User: The target is ribosomal silencing factor RsfS: MRDLAVAALEDAKGQDIQVIDLADRSSFADYMIIVSGTSTRQVKAMSDRLIDNVRAHGIRPLGVEGAREAEWILVDLADVVVHLMLPQTRAFYNLEKLWAAPPASRSLRA

The starting nanobody is: QVQLQESGGGLVQAGGSLRLSCAASGSISEILVWGWYRQAPGKQRELLASINIDGDTNYADSVKDRFTISRDNAKNTVYLQINSLKPEDTAVYYCNSDIILSSGARRLYWGQGTQVTVSS

Predicted structure:
């Protein structure tokens, strides 16, 4: 799933593709992928191409969110969650920092 | 299902303050990020502030000195304190949130908005 999603985003000319291993930080997904599009039209087009590509491999997305404004589209592929964002929106929410930081508390894992 | 409900809007005189609230209800496992936006008639929606699960905040330059985002995790609620209000702040204010549902599904939700009107 991860490699399939990255390939689709690269083919759609996605910018600054970042793959974050969520391993022991999340029980709901193995990877998060964050990618930028230059416009809301490109963000929407990348989302559509991603969805078409995974469907061609027999996989149905669990959810597609945020398409109305297309500043931030979330595609839930179960083991992989993809965030497609305008660059300023991506910088503003800074999801990379949230998941790149050291674990805030080990007590949540005990 | 999850619902986001904004409250705390209203009519206020210029120079005044309001505290907006947005409460999430439903089958929620975790709320990862909150955002506040506004949209004035005939204008594009503007992203104002965000706060994540670790408490990190960001603000648009246009509001950085006057607006403060905060949250109460026990109540699944985000707040926006809006001070020194100007007639230009008149808009519908919306929250959004990136949420993990109890089912494990990952979703992005929007509230319906609360009207803020600033009179001179």
């Amino acid at each position: 799933m991860r490699d399939l999603a990255v390939a689709a985003l690269e083919d759609a000319k996605g910018q600054d593709i970042q793959v974050i291993d969520l391993a022991d930080r999340s029980s709901f997904a193995d990877y998060m992928i964050i990618v930028s599009g230059t416009s809301t039209r490109q963000v929407k087009a990348m989302s559509d191409r991603l969805i078409d590509n995974v469907r061609a491999h027999g996989i149905r997305p669990l959810g597609v969110e945020g398409a109305r404004e297309a500043e931030w589209i979330l595609v839930d592929l179960a083991d992989v969650v993809v965030h497609l964002m305008l660059p300023q929106t991506r910088a503003f929410y800074n999801l990379e920092k949230l998941w790149a930081a050291p674990p805030a508390s080990r007590s949540l894992r005990a | 299902q999850v619902q986001l409900q904004e409250s705390g809007g209203g009519l206020v005189q210029a120079g005044g303050s309001l505290r907006l609230s947005c409460a999430a209800s439903g089958s929620i496992s975790e709320i990862l990020v909150w955002g506040w936006y506004r949209q004035a008639p005939g204008k594009q929606r503007e992203l104002l502030a965000s706060i994540n699960i670790d408490g990190d905040t960001n603000y648009a330059d246009s509001v950085k000195d006057r607006f403060t985002i905060s949250r109460d995790n026990a109540k699944n609620t985000v707040y926006l304190q809006i001070n020194s209000l100007k007639p230009e702040d008149t808009a519908v204010y919306y929250c959004n949130s990136d949420i993990i549902l109890s089912s494990g599904a990952r979703r992005l939700y929007w509230g319906q908005g609360t009207q803020v009107t600033v009179s001179s």

Model: All structures and binding effects discussed here are computed predictions, not experimental findings.

User: Round 1 gives the binder phenylalanine in place of Ile53, glutamine in place of Asp56, glycine in place of Tyr59 and asparagine in place of Asp98. What happens?

Model: Ile53 and Asp98 rest on target Leu98 and Trp72, while the others graze target Lys97 and Phe92. Predicted binding is weaker, with no reliable pose to explain why.

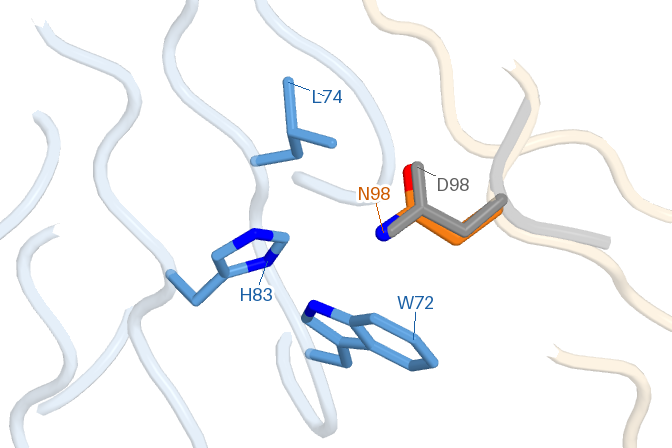
Asparagine (orange) in place of Asp98 (gray), near target Trp72 and His83 (blue). These views use one predicted model apiece and draw its polar contacts as dashes; the description keeps to bonds found in a majority of the models.

User: What about arginine in place of Leu32, leucine in place of Gly35, isoleucine in place of Arg107 and tryptophan in place of Leu108?

Model: Leu32 meets target Trp99, Gly35 grazes Tyr93, Arg107 forms salt bridges with Glu65 and Asp76, and Leu108 contacts Glu65 and Trp72. Predicted binding is about level, so the start remains the running best. The pose differs, however: Arg32 pairs with target Asp52, and Trp108 lies against target Arg55 and Arg60.

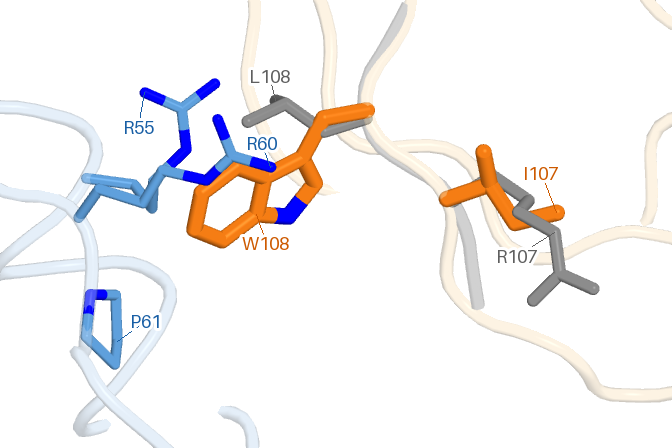
Tryptophan in place of Leu108 and isoleucine in place of Arg107, with target Arg55 and Arg60 and the old binder overlaid.

User: And lysine in place of Ser50, serine in place of Asp54, glutamate in place of Asp98 and proline in place of Arg107?

Model: The originals touch target Phe92, Leu98, Trp72 and Glu65, respectively. The modelled interface deteriorates sharply, leaving no dependable pose. New charges beside aromatic rings may contribute.

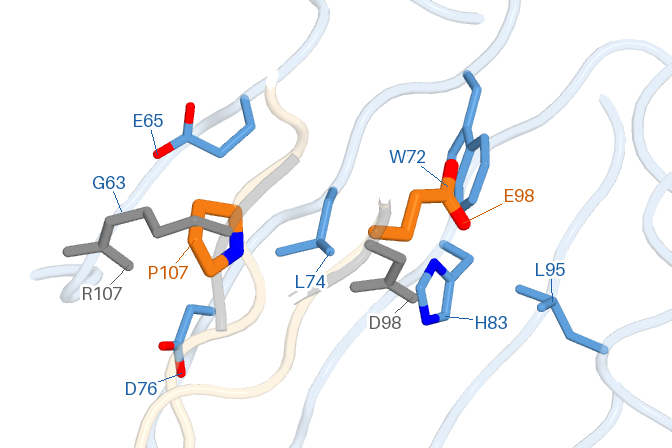
Proline in place of Arg107 and glutamate in place of Asp98, overlaid on the earlier pose near target Glu65 and Trp72.

User: Phenylalanine in place of Leu32, glutamate in place of Asp54, and threonine in place of both Asp56 and Ala105?

Model: The first two contact target Trp99 and Leu98; the others skim Lys97 and Asp76. This is predicted to weaken binding, with placement and cause unresolved.

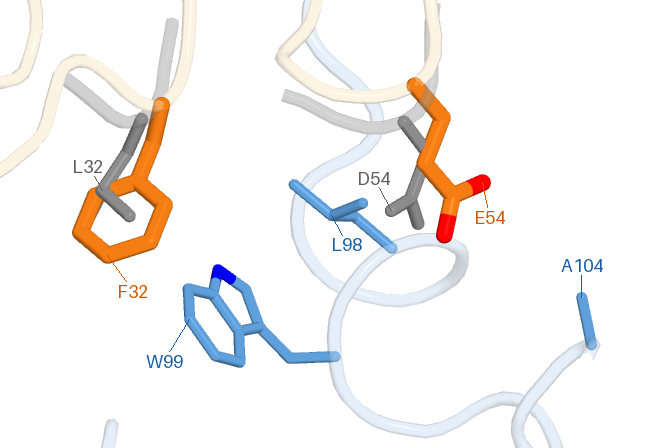
Phenylalanine in place of Leu32 and glutamate in place of Asp54, near target Leu98 and Trp99.

User: How about arginine in place of Gly35, histidine in place of Asn52 and glutamate in place of Ala105?

Model: Asn52 rests on target Leu98, and the others brush Tyr93 and Asp76. Predicted binding is much weaker. The pose is uncertain, but arginine may not fit glycine's space.

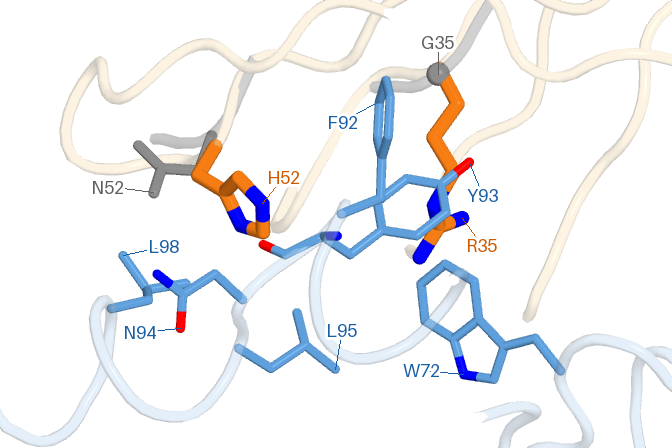
Histidine in place of Asn52 and arginine in place of Gly35, overlaid on the earlier pose near target Tyr93 and Leu98.

User: Tryptophan in place of Val33, with phenylalanine in place of Ser29, Ser50 and Asp54?

Model: In order, these touch target Tyr93, Phe28, Phe92 and Leu98. The modelled interface deteriorates greatly, with no settled pose, perhaps through crowding by the large rings.

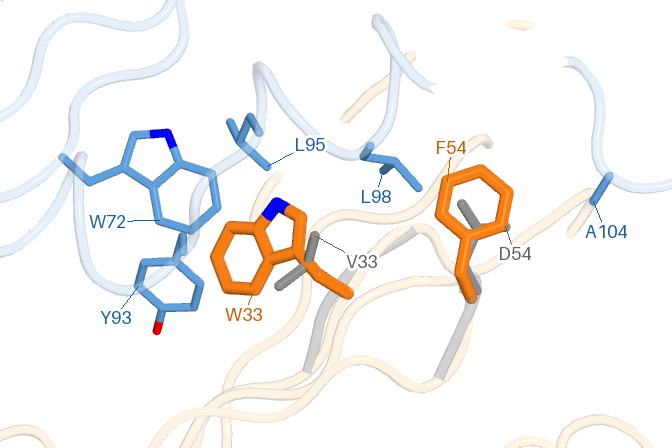
Phenylalanine in place of Asp54 and tryptophan in place of Val33, overlaid on the earlier pose near target Tyr93 and Leu98.

User: Round 7 has alanine in place of Asn52, phenylalanine in place of Tyr59 and tyrosine in place of Leu108. The result?

Model: Asn52 contacts target Leu98, Tyr59 skims Phe92, and Leu108 meets Glu65 and Trp72. Predicted binding is weaker, and no trustworthy contacts reveal why.

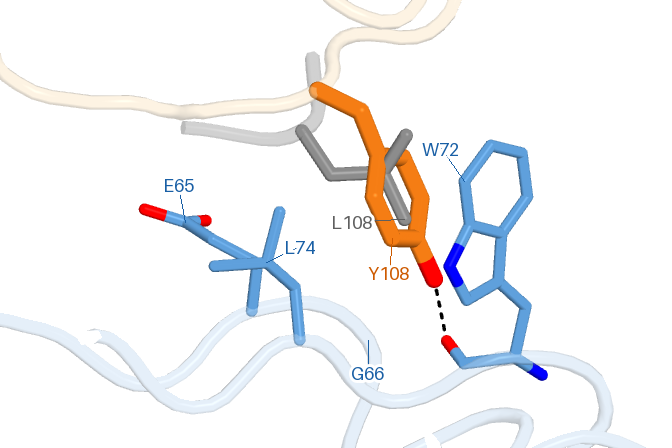
Tyrosine in place of Leu108, near target Glu65 and Trp72.

User: Proline in place of Gly35, aspartate in place of both Asn58 and Tyr59, and valine in place of Ile100?

Model: Asn58 hydrogen-bonds to target Phe92's backbone, Ile100 meets Phe28, and the others graze Tyr93 and Phe92. This is predicted to weaken binding greatly. No clear pose emerges; proline may distort the binder's strand.

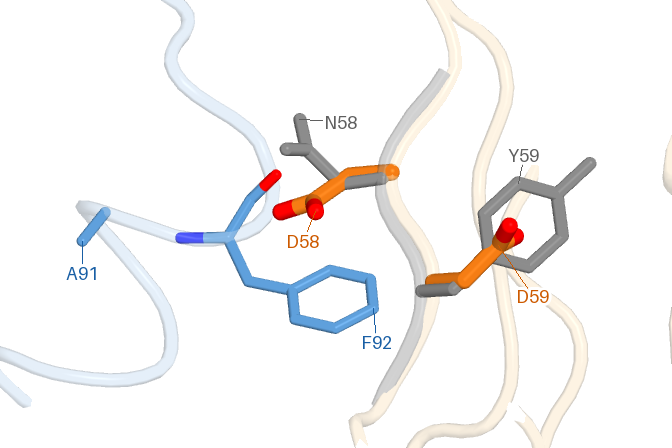
Aspartate in place of Asn58 and Tyr59, overlaid on the earlier pose near target Phe92.

User: Valine in place of Ile53, isoleucine in place of Asp56 and glutamate in place of Asp98?

Model: Ile53 touches target Leu98, Asp56 brushes Lys97, and Asp98 meets Trp72. Predicted binding is far weaker, without a credible pose. Glutamate again accompanies a large loss, though it is never tested alone.

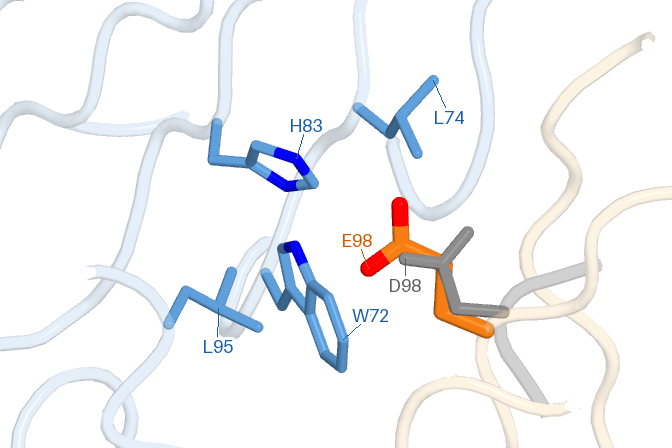
Glutamate in place of Asp98, near target Trp72 and His83.

User: Tyrosine in place of Val33, alanine in place of Gly35, leucine in place of Gly104 and lysine in place of Arg107?

Model: Val33 contacts target Tyr93, the glycines skim Tyr93 and Phe28, and Arg107 pairs with Glu65 and Asp76. The modelled interface deteriorates severely, leaving both pose and cause unclear.

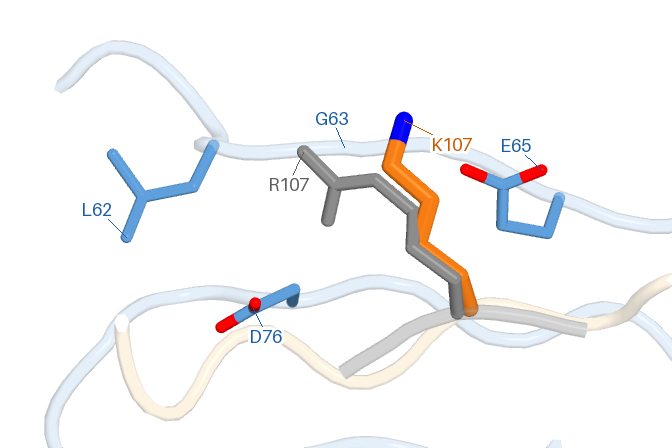
Lysine in place of Arg107, overlaid on the earlier pose near target Glu65 and Asp76.

User: What about histidine in place of the binder's Arg106?

Model: That arginine lies against target Leu74 and Val81, its backbone hydrogen-bonded to Asp76. Predicted binding is much stronger, making this the running best. Histidine keeps the same contacts, so they don't explain the gain. A compact, mostly neutral ring may suit this hydrophobic patch better than a charged chain.

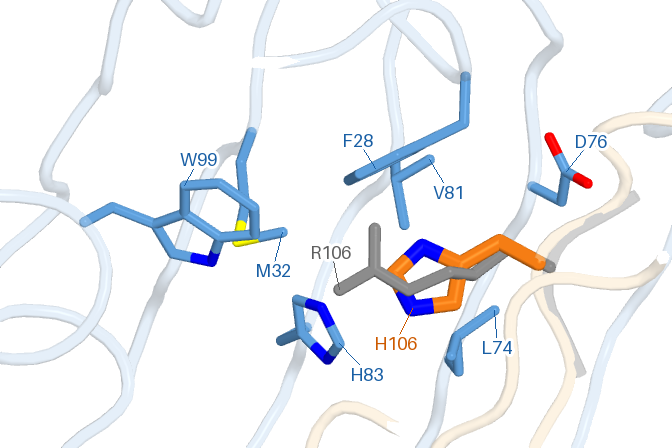
Histidine in place of Arg106, near target Leu74, Asp76 and Val81.

User: And isoleucine in place of Val33?

Model: Valine touches target Tyr93. Predicted binding is essentially unchanged, and the substitution is not kept. Isoleucine also reaches target Leu95 and Leu98, and binder Asn52 gains contact with the latter. Binder Ser50 loses a hydrogen bond to target Phe92's backbone, possibly offsetting these gains.

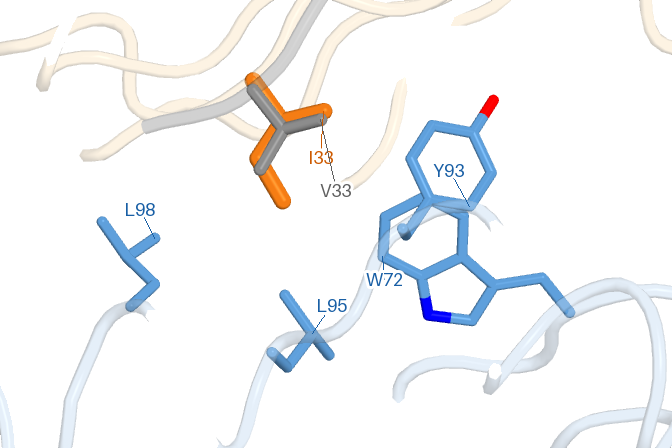
Isoleucine in place of Val33, near target Tyr93, Leu95 and Leu98.

User: Round 13 combines isoleucine in place of Val33 with leucine in place of both Asp98 and Ser102. What follows?

Model: Val33 and Asp98 contact target Tyr93 and Trp72; Ser102 has no consistent partner. The modelled interface improves, and all three substitutions join the running best. Binder Leu98 meets target Trp72 and His83, and Leu102 grazes Phe28, although Ser50's hydrogen bond again disappears. Since isoleucine alone is neutral, removing a charge beside the rings is a plausible cause, but neither leucine is isolated.

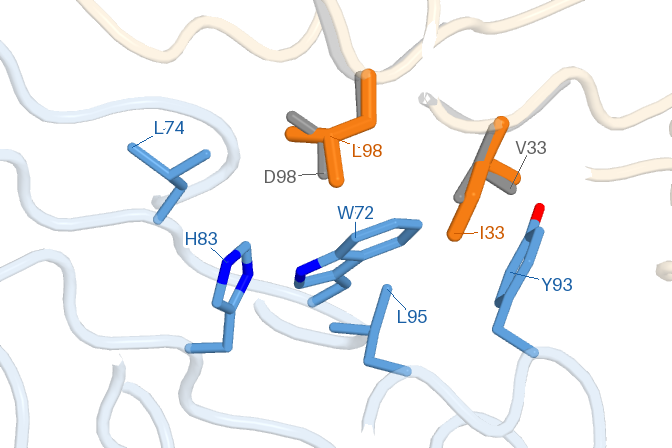
Leucine in place of Asp98 and isoleucine in place of Val33, near target Trp72, His83 and Tyr93.

User: Isoleucine in place of Glu30, threonine in place of Ala105, tyrosine in place of His106 and serine in place of Arg107?

Model: Glu30 lacks a stable partner, Ala105 brushes target Asp76, His106 covers Leu74 and Val81, and Arg107 pairs with Glu65 and Asp76. This is predicted to strengthen binding and becomes the running best. Tyr106 spans target Phe28, Met32, Leu74, Val81, His83 and Trp99, hydrogen-bonding to His83, while Ile30 reaches target Leu108. Thr105 and Ser107 make little contact. Broader hydrophobic packing may outweigh the lost salt bridges, though no substitution earns sole credit.

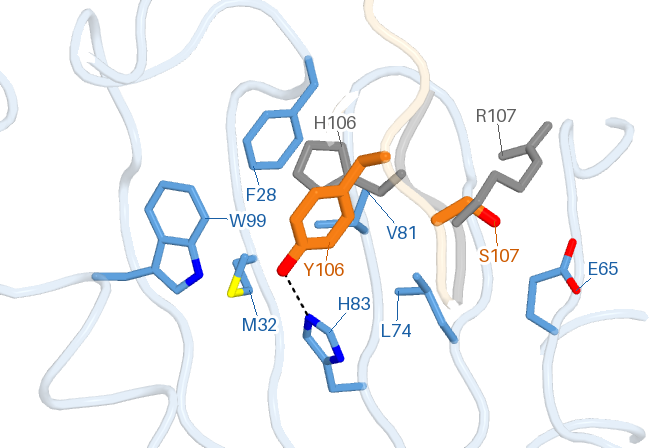
Tyrosine in place of His106 and serine in place of Arg107, near target Glu65, His83 and Trp99.

User: How about tyrosine in place of Asn58?

Model: Asn58 touches target Phe92 and hydrogen-bonds to its backbone. The modelled interface deteriorates. Tyrosine keeps the contact but loses the bond, and binder Tyr37 loses its bond to target Glu71. A ring apparently cannot replace these polar links.

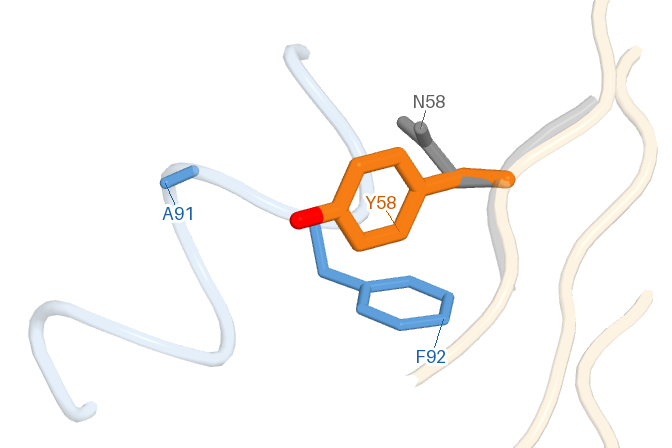
Tyrosine in place of Asn58, near target Ala91 and Phe92.

User: Lysine in place of Ile33, asparagine in place of Ser50 and tyrosine in place of Ile100?

Model: Ile33 contacts target Tyr93 and Leu98, Ser50 meets Phe92 and Tyr93, and Ile100 touches Phe28. Predicted binding is far weaker, with no reliable placement. Burying lysine's charge may be costly.

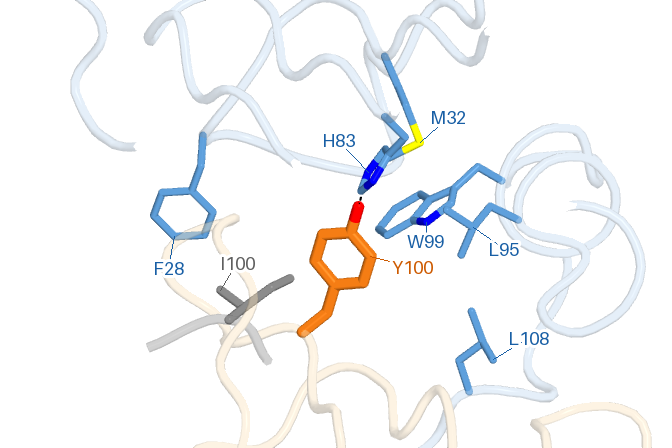
Tyrosine in place of Ile100, near target Phe28 and Trp99.

User: Isoleucine in place of Leu32, arginine in place of Ile33 and asparagine in place of Asp56?

Model: Leu32 meets target Trp99, Ile33 contacts Tyr93 and Leu98, and Asp56 skims Lys97. The modelled interface deteriorates sharply. The pose is unresolved, but charge at binder position 33 is again a suspect.

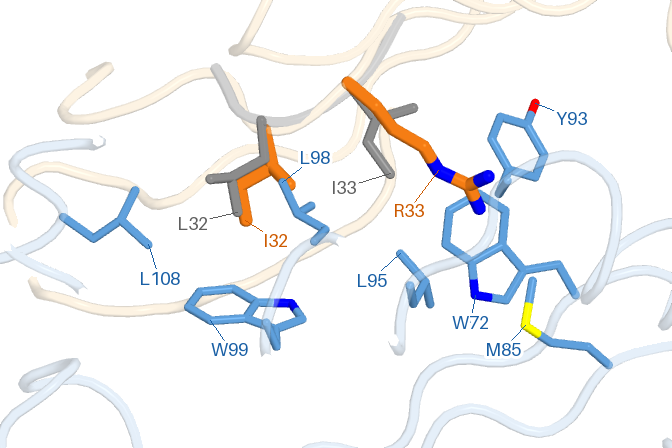
Arginine in place of Ile33 and isoleucine in place of Leu32, overlaid on the earlier pose near target Tyr93 and Trp99.

User: Which design is best overall?

Model: The one from round 14, carrying Ile30, Ile33, Leu98, Leu102, Thr105, Tyr106 and Ser107. Its interface is confidently modelled, and predicted binding is far stronger than at the start.

Its sequence is: QVQLQESGGGLVQAGGSLRLSCAASGSISIILIWGWYRQAPGKQRELLASINIDGDTNYADSVKDRFTISRDNAKNTVYLQINSLKPEDTAVYYCNSLIILLSGTYSLYWGQGTQVTVSS

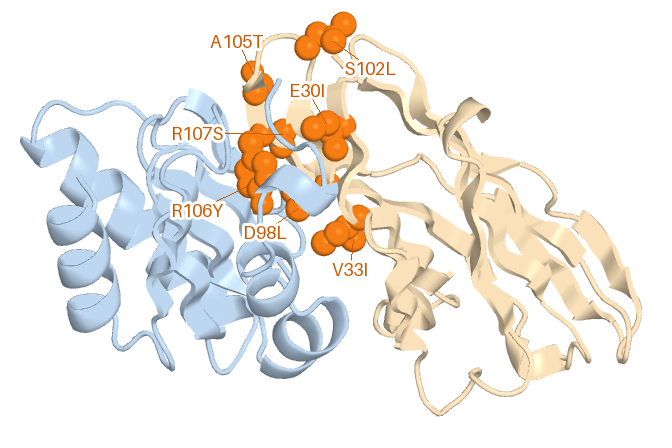
The final complex, with the target pale blue, the binder pale orange and substituted side chains as orange spheres.

User: What does this target want from a binder?

Model: The predictions favor a neutral ring at binder position 106, over target Leu74 and Val81, with tyrosine also bonding to His83. Around it they favor aliphatic side chains: binder Leu98 on target Trp72, Ile100 on Phe28, Leu32 on Trp99, Ile30 on Leu108, and valine or isoleucine at 33 on Tyr93.

They also favor keeping the hydrogen bonds from binder Asn58 to target Phe92's backbone, and from Tyr37 and Asn96 to target Tyr93. Binder Arg107's salt bridges appear dispensable.

The predictions argue against tyrosine at binder position 58. Less certainly, because these substitutions come only in groups, they disfavor positive charges or large rings at 33 and glutamate at 98.